# Side-chain requirements of a minibinder for a bacterial ACT domain-containing protein

The target was a bacterial ACT domain-containing protein, modelled with the sequence: METVKKRKELKIVARDRVGTIADISSLISEKEVNVEDISVYTMGGDAIIHLITSDNNKLLKLFTEKGYKAEEREVVVMSLKNRPGALHKVAEKLKEENIDVKYLYGTVSNKSEDTTLVFSSSNNEKAIEVLGYILSLSEWGRE

The starting design was a minibinder of 91 residues: GDDDDDDDVVVIVHFSFRLNGSSDDTLEAFEFLSELFQIARSYLSKIDDDDDDAVEAAAALHELLADKIEEFASKHSNISANVVVIVKSSS

In the starting model, the binder's first strand ran alongside a strand of the target, with binder Phe15, Phe17 and Leu19 forming backbone hydrogen bonds to target Val40, Ile38 and Glu36, respectively. The binder's first helix covered a largely hydrophobic patch that included target Ile21, Ile28, Val35 and Val40. Salt bridges joined binder Arg18 to target Asp37 and binder Arg41 to target Asp16, while the binder's second strand met target Thr107.

All structures and outcomes described here were computed, and none rests on a measured affinity. Each round made one replacement in the best design so far, called the reference, and was judged against it.

## 1. F15I in the first strand

The replacement F15I left the ranking essentially unchanged and was not kept. Binder Phe15 had made a backbone hydrogen bond with target Val40, whereas Ile15 made one with target Gly106 in a shifted pose. Binder Val9, Ile12 and Arg18 also gained contacts with target Asn110, Ser109 and Tyr41, respectively, which may have offset the loss of the original bond.

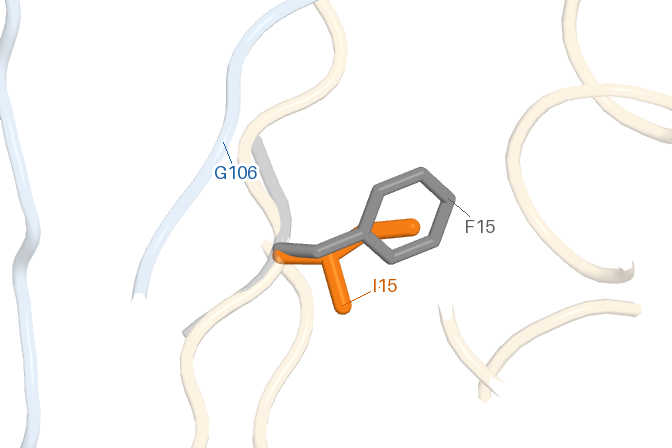
F15I near target Gly106, with the old binder laid onto the new pose, the old side chain in gray, the new one in orange and the target residue in blue. These views use one predicted model apiece and draw its polar contacts as dashes; some don't hold up in repeat predictions, and the text doesn't count them.

## 2. N82S in the second strand

N82S was disfavored by the calculation. Binder Asn82 had only grazed target Gly106 and Thr107, yet the variant with the shorter serine could not be placed reliably. Such marginal contacts do not explain the decline, and the starting design remained the reference.

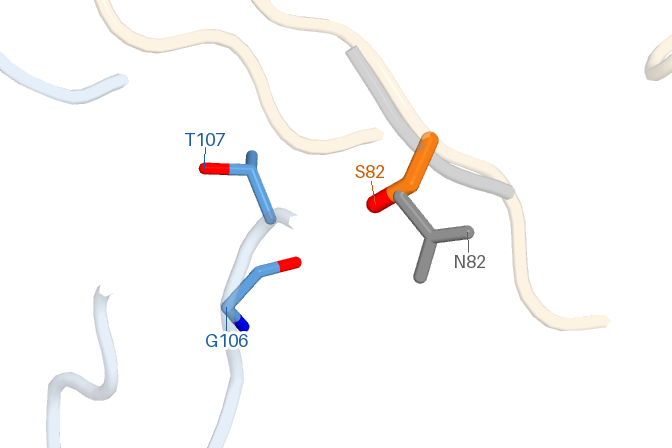
N82S laid onto the earlier pose, beside target Gly106 and Thr107.

## 3. S22G in the loop before the first helix

S22G came out ahead in the prediction and became the reference. Serine and glycine alike made only glancing contact with target Asn34, although the pose shifted. Because glycine has no side chain and allows a wider range of backbone angles, it may have let the binder's strand and helix settle more comfortably against the target.

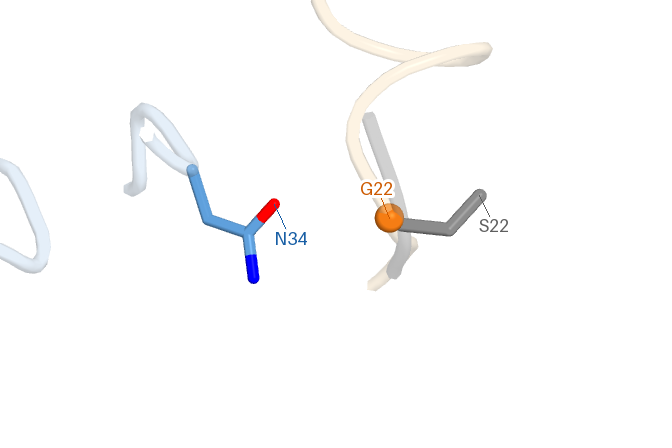
S22G beside target Asn34.

## 4. G22N in the same loop

G22N ranked far lower, so glycine was retained. Where binder Gly22 had brushed target Asn34, the asparagine variant had no dependable placement. The order of preference here, glycine over serine and asparagine far behind glycine, suggests that this loop has little tolerance for bulk.

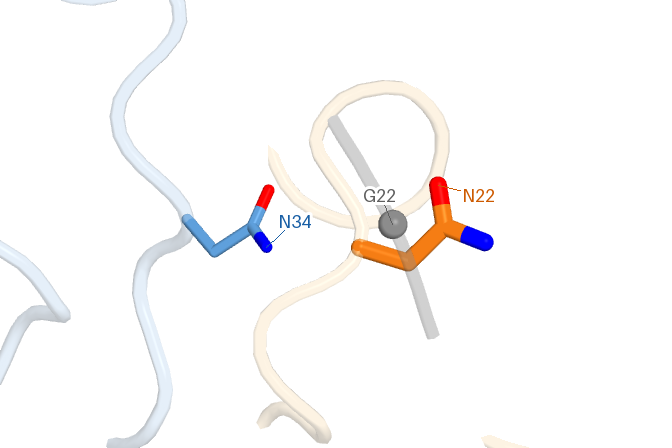
G22N superimposed on the earlier pose, with target Asn34.

## 5. L33A in the first helix

L33A was predicted to be harmful and was set aside. Binder Leu33 had rested against target Ile21 and Val40, but the variant adopted a different pose in which Ala33 only skimmed target Leu87 and Leu104. A methyl group was probably too short to fill the hydrophobic space that leucine had occupied.

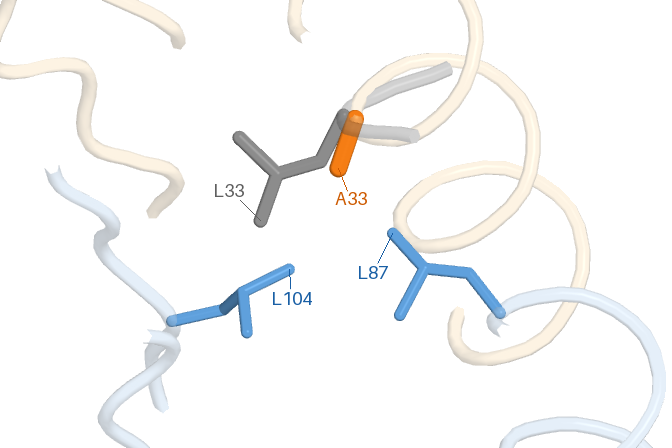
L33A near target Leu87 and Leu104, with the old binder laid onto the new pose.

## 6. H14T in the first strand

H14T came out about level with the reference, which stayed in place. Binder His14 had hydrogen-bonded to target Ser39 and lain against Tyr41. In a different pose, Thr14 hydrogen-bonded to target Thr107 and lay against Tyr105. Each arrangement offered a hydroxyl partner and an aromatic surface, which may explain their similar standing.

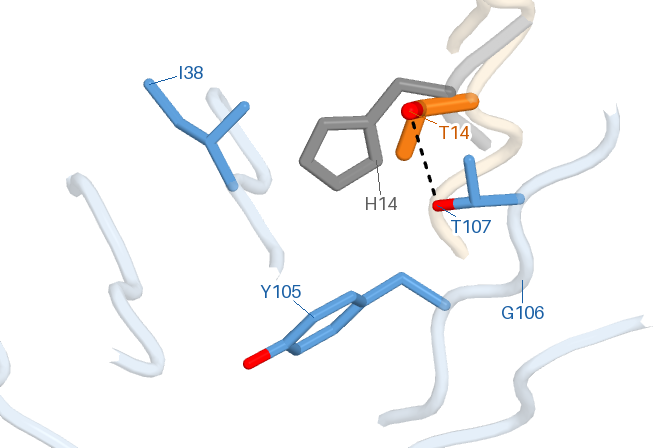
H14T with target Ile38, Tyr105, Gly106 and Thr107, the old binder overlaid on the new pose.

## 7. A81H in the second strand

The calculation strongly disfavored A81H, and alanine stayed. Binder Ala81 had been in faint contact with target Thr107, and no trustworthy pose emerged with histidine. The much larger imidazole side chain may have crowded either the interface or the binder's own fold, but the contacts cannot distinguish these possibilities.

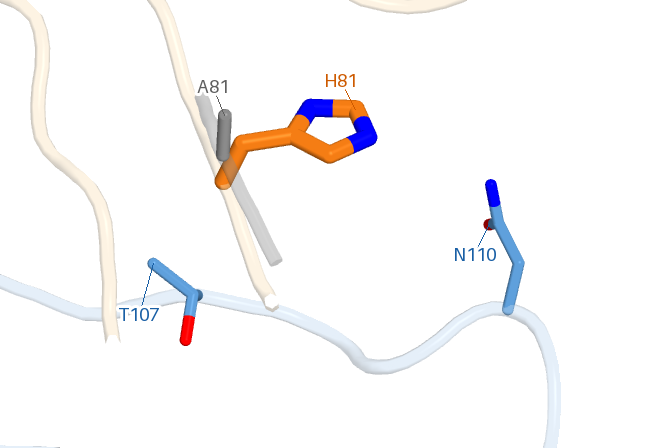
A81H laid onto the earlier pose, near target Thr107 and Asn110.

## 8. S34E in the first helix

S34E came out far behind and was discarded. Binder Ser34 had sat against target Ile21. Glu34 appeared in a different pose, hydrogen-bonding to the backbone of target Gly85 and Ala86 and contacting Leu87. A long, charged side chain was probably hard to accommodate against the isoleucine, and the new hydrogen bonds evidently did not compensate.

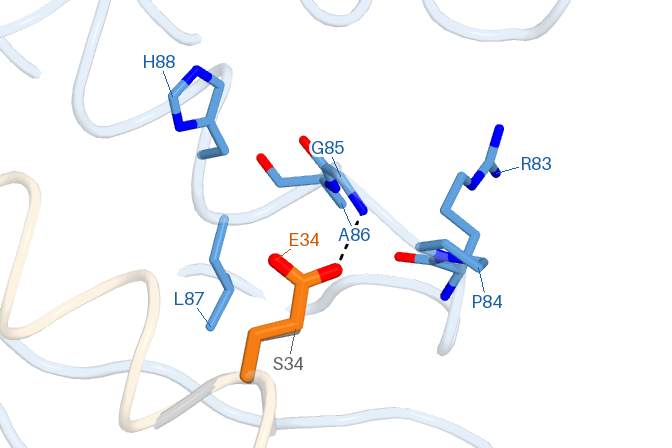
S34E beside target residues Arg83 to His88, with the old binder laid onto the new pose.

## 9. F37Y in the first helix

F37Y was strongly favored by the calculation and joined S22G in the reference. In the preceding reference, binder Phe37 had contacted target Val40 and Thr42. Tyr37 kept the contact with target Val40, also lay against Ile21 and Asp16, and formed hydrogen bonds to Asp16 and Thr42.

At this part of the target, a hydrophobic patch meets a polar rim. Tyrosine appears to suit both, since its ring can cover the aliphatic side chains while its hydroxyl reaches the neighbouring carboxylate and threonine.

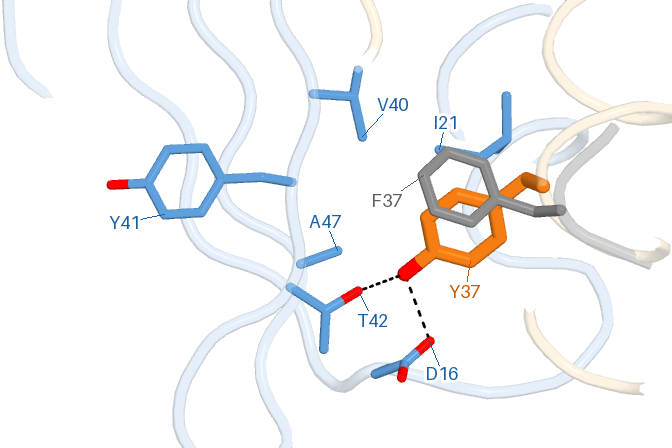
F37Y among target Asp16, Ile21, Val40, Tyr41, Thr42 and Ala47.

## 10. L27K in the first helix

L27K was predicted to be harmless, but offered no advantage and was not adopted. Binder Leu27 had scarcely reached target Ser25, and Lys27 had no persistent contact with the target. The position seems peripheral enough for a charged group to remain in solvent.

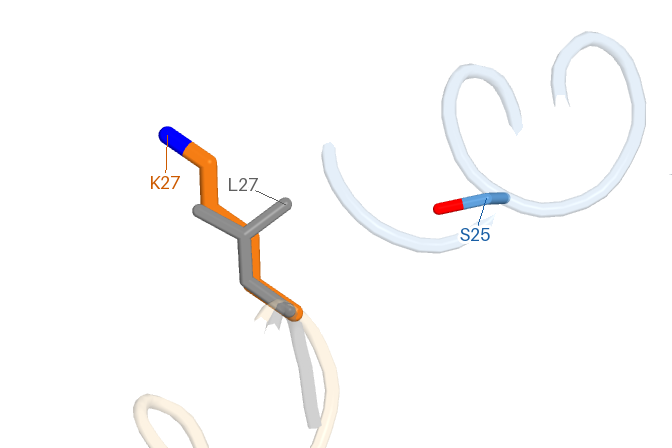
L27K near target Ser25.

## 11. H14T in the Tyr37 background

Repeated in the newer reference, H14T again ranked about the same and was not carried forward. This time binder Thr14 stayed against target Tyr41, but lacked the hydrogen bond that histidine had made to target Ser39. Elsewhere, binder Arg41 gained close contact with target Asp16, and binder Asn82 gained a hydrogen bond to the backbone of target Gly106. The histidine's hydrogen bond therefore seems dispensable, or at least readily offset.

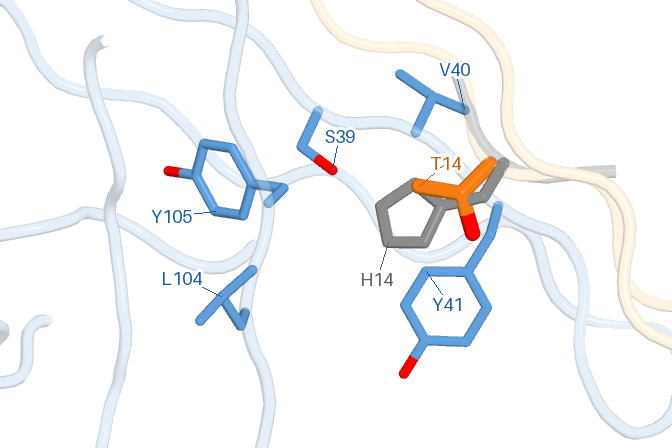
H14T with target Ser39, Val40, Tyr41, Leu104 and Tyr105.

## 12. T26L in the first helix

With T26L the design ranked far lower, and threonine was kept. Binder Thr26 had nestled against target Val35, whereas the leucine variant could not be positioned with confidence. Although leucine is chemically a reasonable partner for valine, its greater length may have exceeded the room available at this end of the helix.

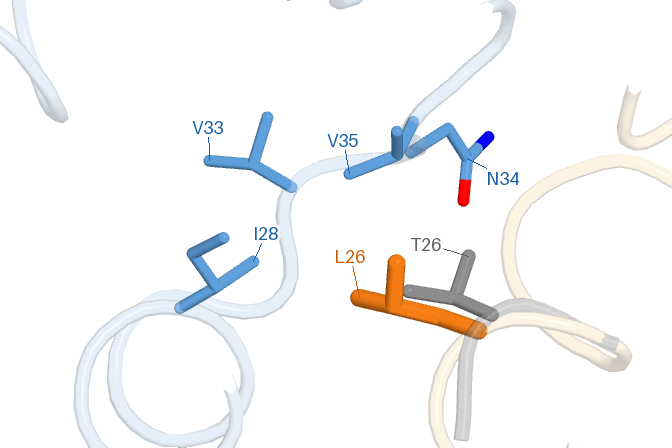
T26L laid onto the earlier pose, with target Ile28, Val33, Asn34 and Val35.

## 13. Y37L in the first helix

Y37L was predicted to be very harmful, leaving tyrosine in the reference. Binder Leu37 still contacted target Ile21, but lost the contact with Val40 and the hydrogen bonds to Asp16 and Thr42. Binder Arg41 also lost its contact with target Arg17. As both leucine and phenylalanine fell well short of tyrosine, hydrophobic character alone appears insufficient to make the most of this position.

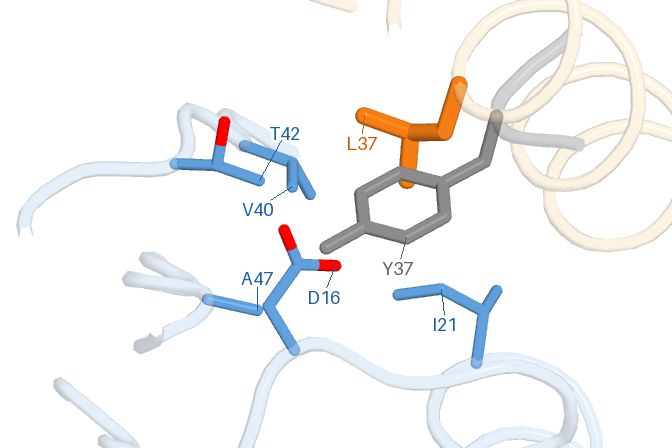
Y37L among target Asp16, Ile21, Val40, Thr42 and Ala47.

## 14. S23N at the start of the first helix

The calculation was indifferent to S23N, and the reference was unchanged. Binder Ser23 had lightly touched target Asn34, and Asn23 engaged it through a backbone hydrogen bond. Binder Asn82 also gained a hydrogen bond to the backbone of target Gly106. Bonds at the edge of an interface compete with water, which may be why these brought no predicted benefit.

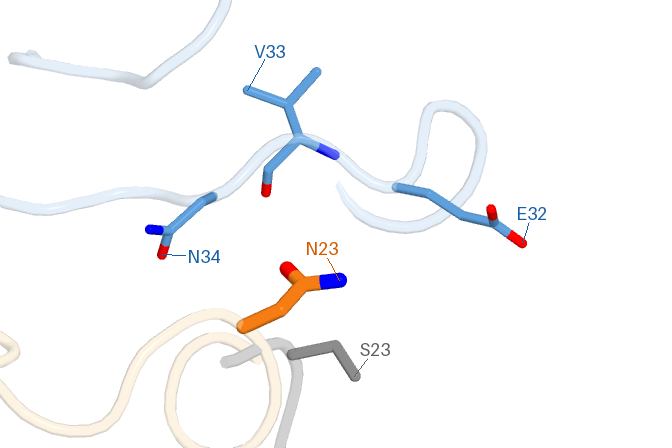
S23N beside target Glu32, Val33 and Asn34.

## 15. L27V in the first helix

L27V was neutral in the prediction and was not retained. The slight contact of binder Leu27 with target Ser25 gave way to an equally slight one between Val27 and target Ser29. Binder Ser80 meanwhile exchanged its contact with target Thr107 for a hydrogen bond to the backbone of target Val108. Together with L27K, this round suggests that the interface depends little on the side chain at binder position 27.

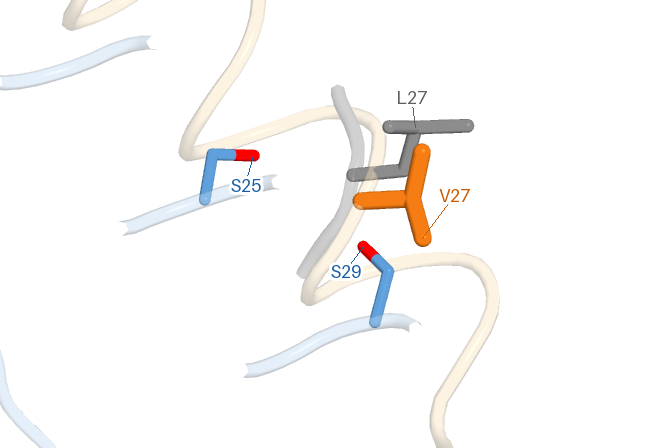
L27V near target Ser25 and Ser29.

## 16. L19P in the first strand

L19P fell far behind the reference and was dropped. Binder Leu19 had lain against target Val35 and Ile38 while sharing a backbone hydrogen bond with target Glu36. The variant took a different pose, in which Pro19 made no lasting contact with the target. Proline lacks an amide hydrogen and fits poorly within a regular strand, so it probably disrupted the strand pairing as well as removing the leucine's hydrophobic contacts.

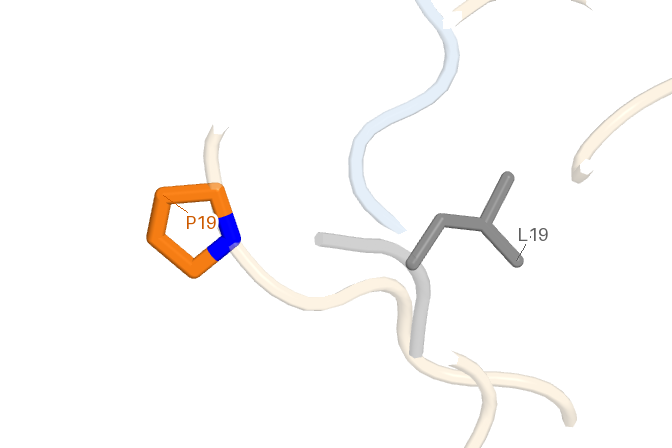
L19P with the old binder laid onto the new pose and no target residue near enough to be drawn.

## 17. F17E in the first strand

F17E was heavily disfavored, and phenylalanine remained. Binder Phe17 had both lain against target Ile38 and paired with its backbone, while the glutamate variant yielded no reliable pose. Glutamate can form the same backbone bond in principle, so the likelier cause was the exchange of an aromatic ring for a charge in a hydrophobic setting.

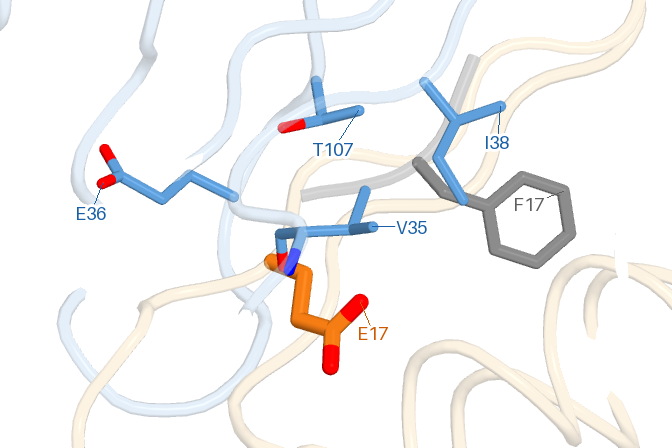
F17E laid onto the earlier pose, with target Val35, Glu36, Ile38 and Thr107.

## The resulting design

The best design overall carried S22G and F37Y. It ranked far higher than the starting design, and its interface was predicted with confidence.

Its sequence was: GDDDDDDDVVVIVHFSFRLNGGSDDTLEAFEFLSELYQIARSYLSKIDDDDDDAVEAAAALHELLADKIEEFASKHSNISANVVVIVKSSS

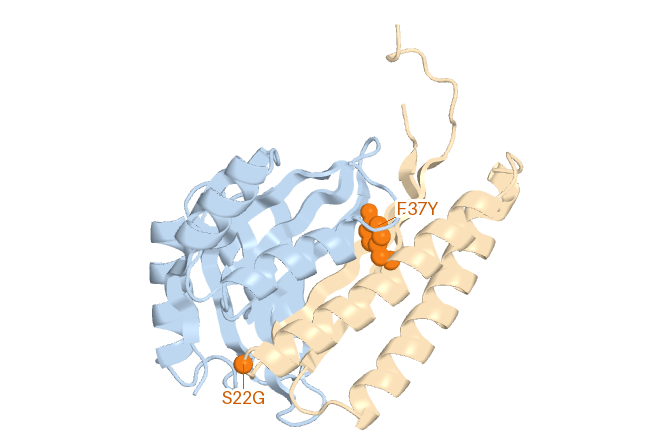
The whole final complex, with the target in pale blue, the binder in pale orange and the side chains that differ from the start as orange spheres.

## What the predictions favor

The predictions favor a binder that pairs a strand with target residues Glu36 to Val40 and covers the adjacent hydrophobic patch with a helix. In the binder's strand, positions 17 and 19 appear to need hydrophobic side chains, as in Phe17 and Leu19, on a backbone able to pair. In the helix, the clearest preference is for tyrosine at position 37, which bridges target Ile21 and Val40 and the polar Asp16 and Thr42. Leucine is preferred to alanine at binder position 33, the compact Thr26 and Ser34 suit their places against target Val35 and Ile21, and glycine is the best of the residues tried at loop position 22.

Binder Phe30 and the salt-bridging Arg18 and Arg41 also belong to the modelled interface, although their importance was not tested. Binder positions 14, 15, 23 and 27 tolerated the replacements tried without benefiting from them.

The calculations argue against proline at binder position 19, glutamate at 17 or 34, added bulk at 22, 26 or 81, and serine in place of Asn82. They also disfavor a purely hydrophobic residue at position 37, where the target appears best matched by an aromatic ring bearing a hydroxyl.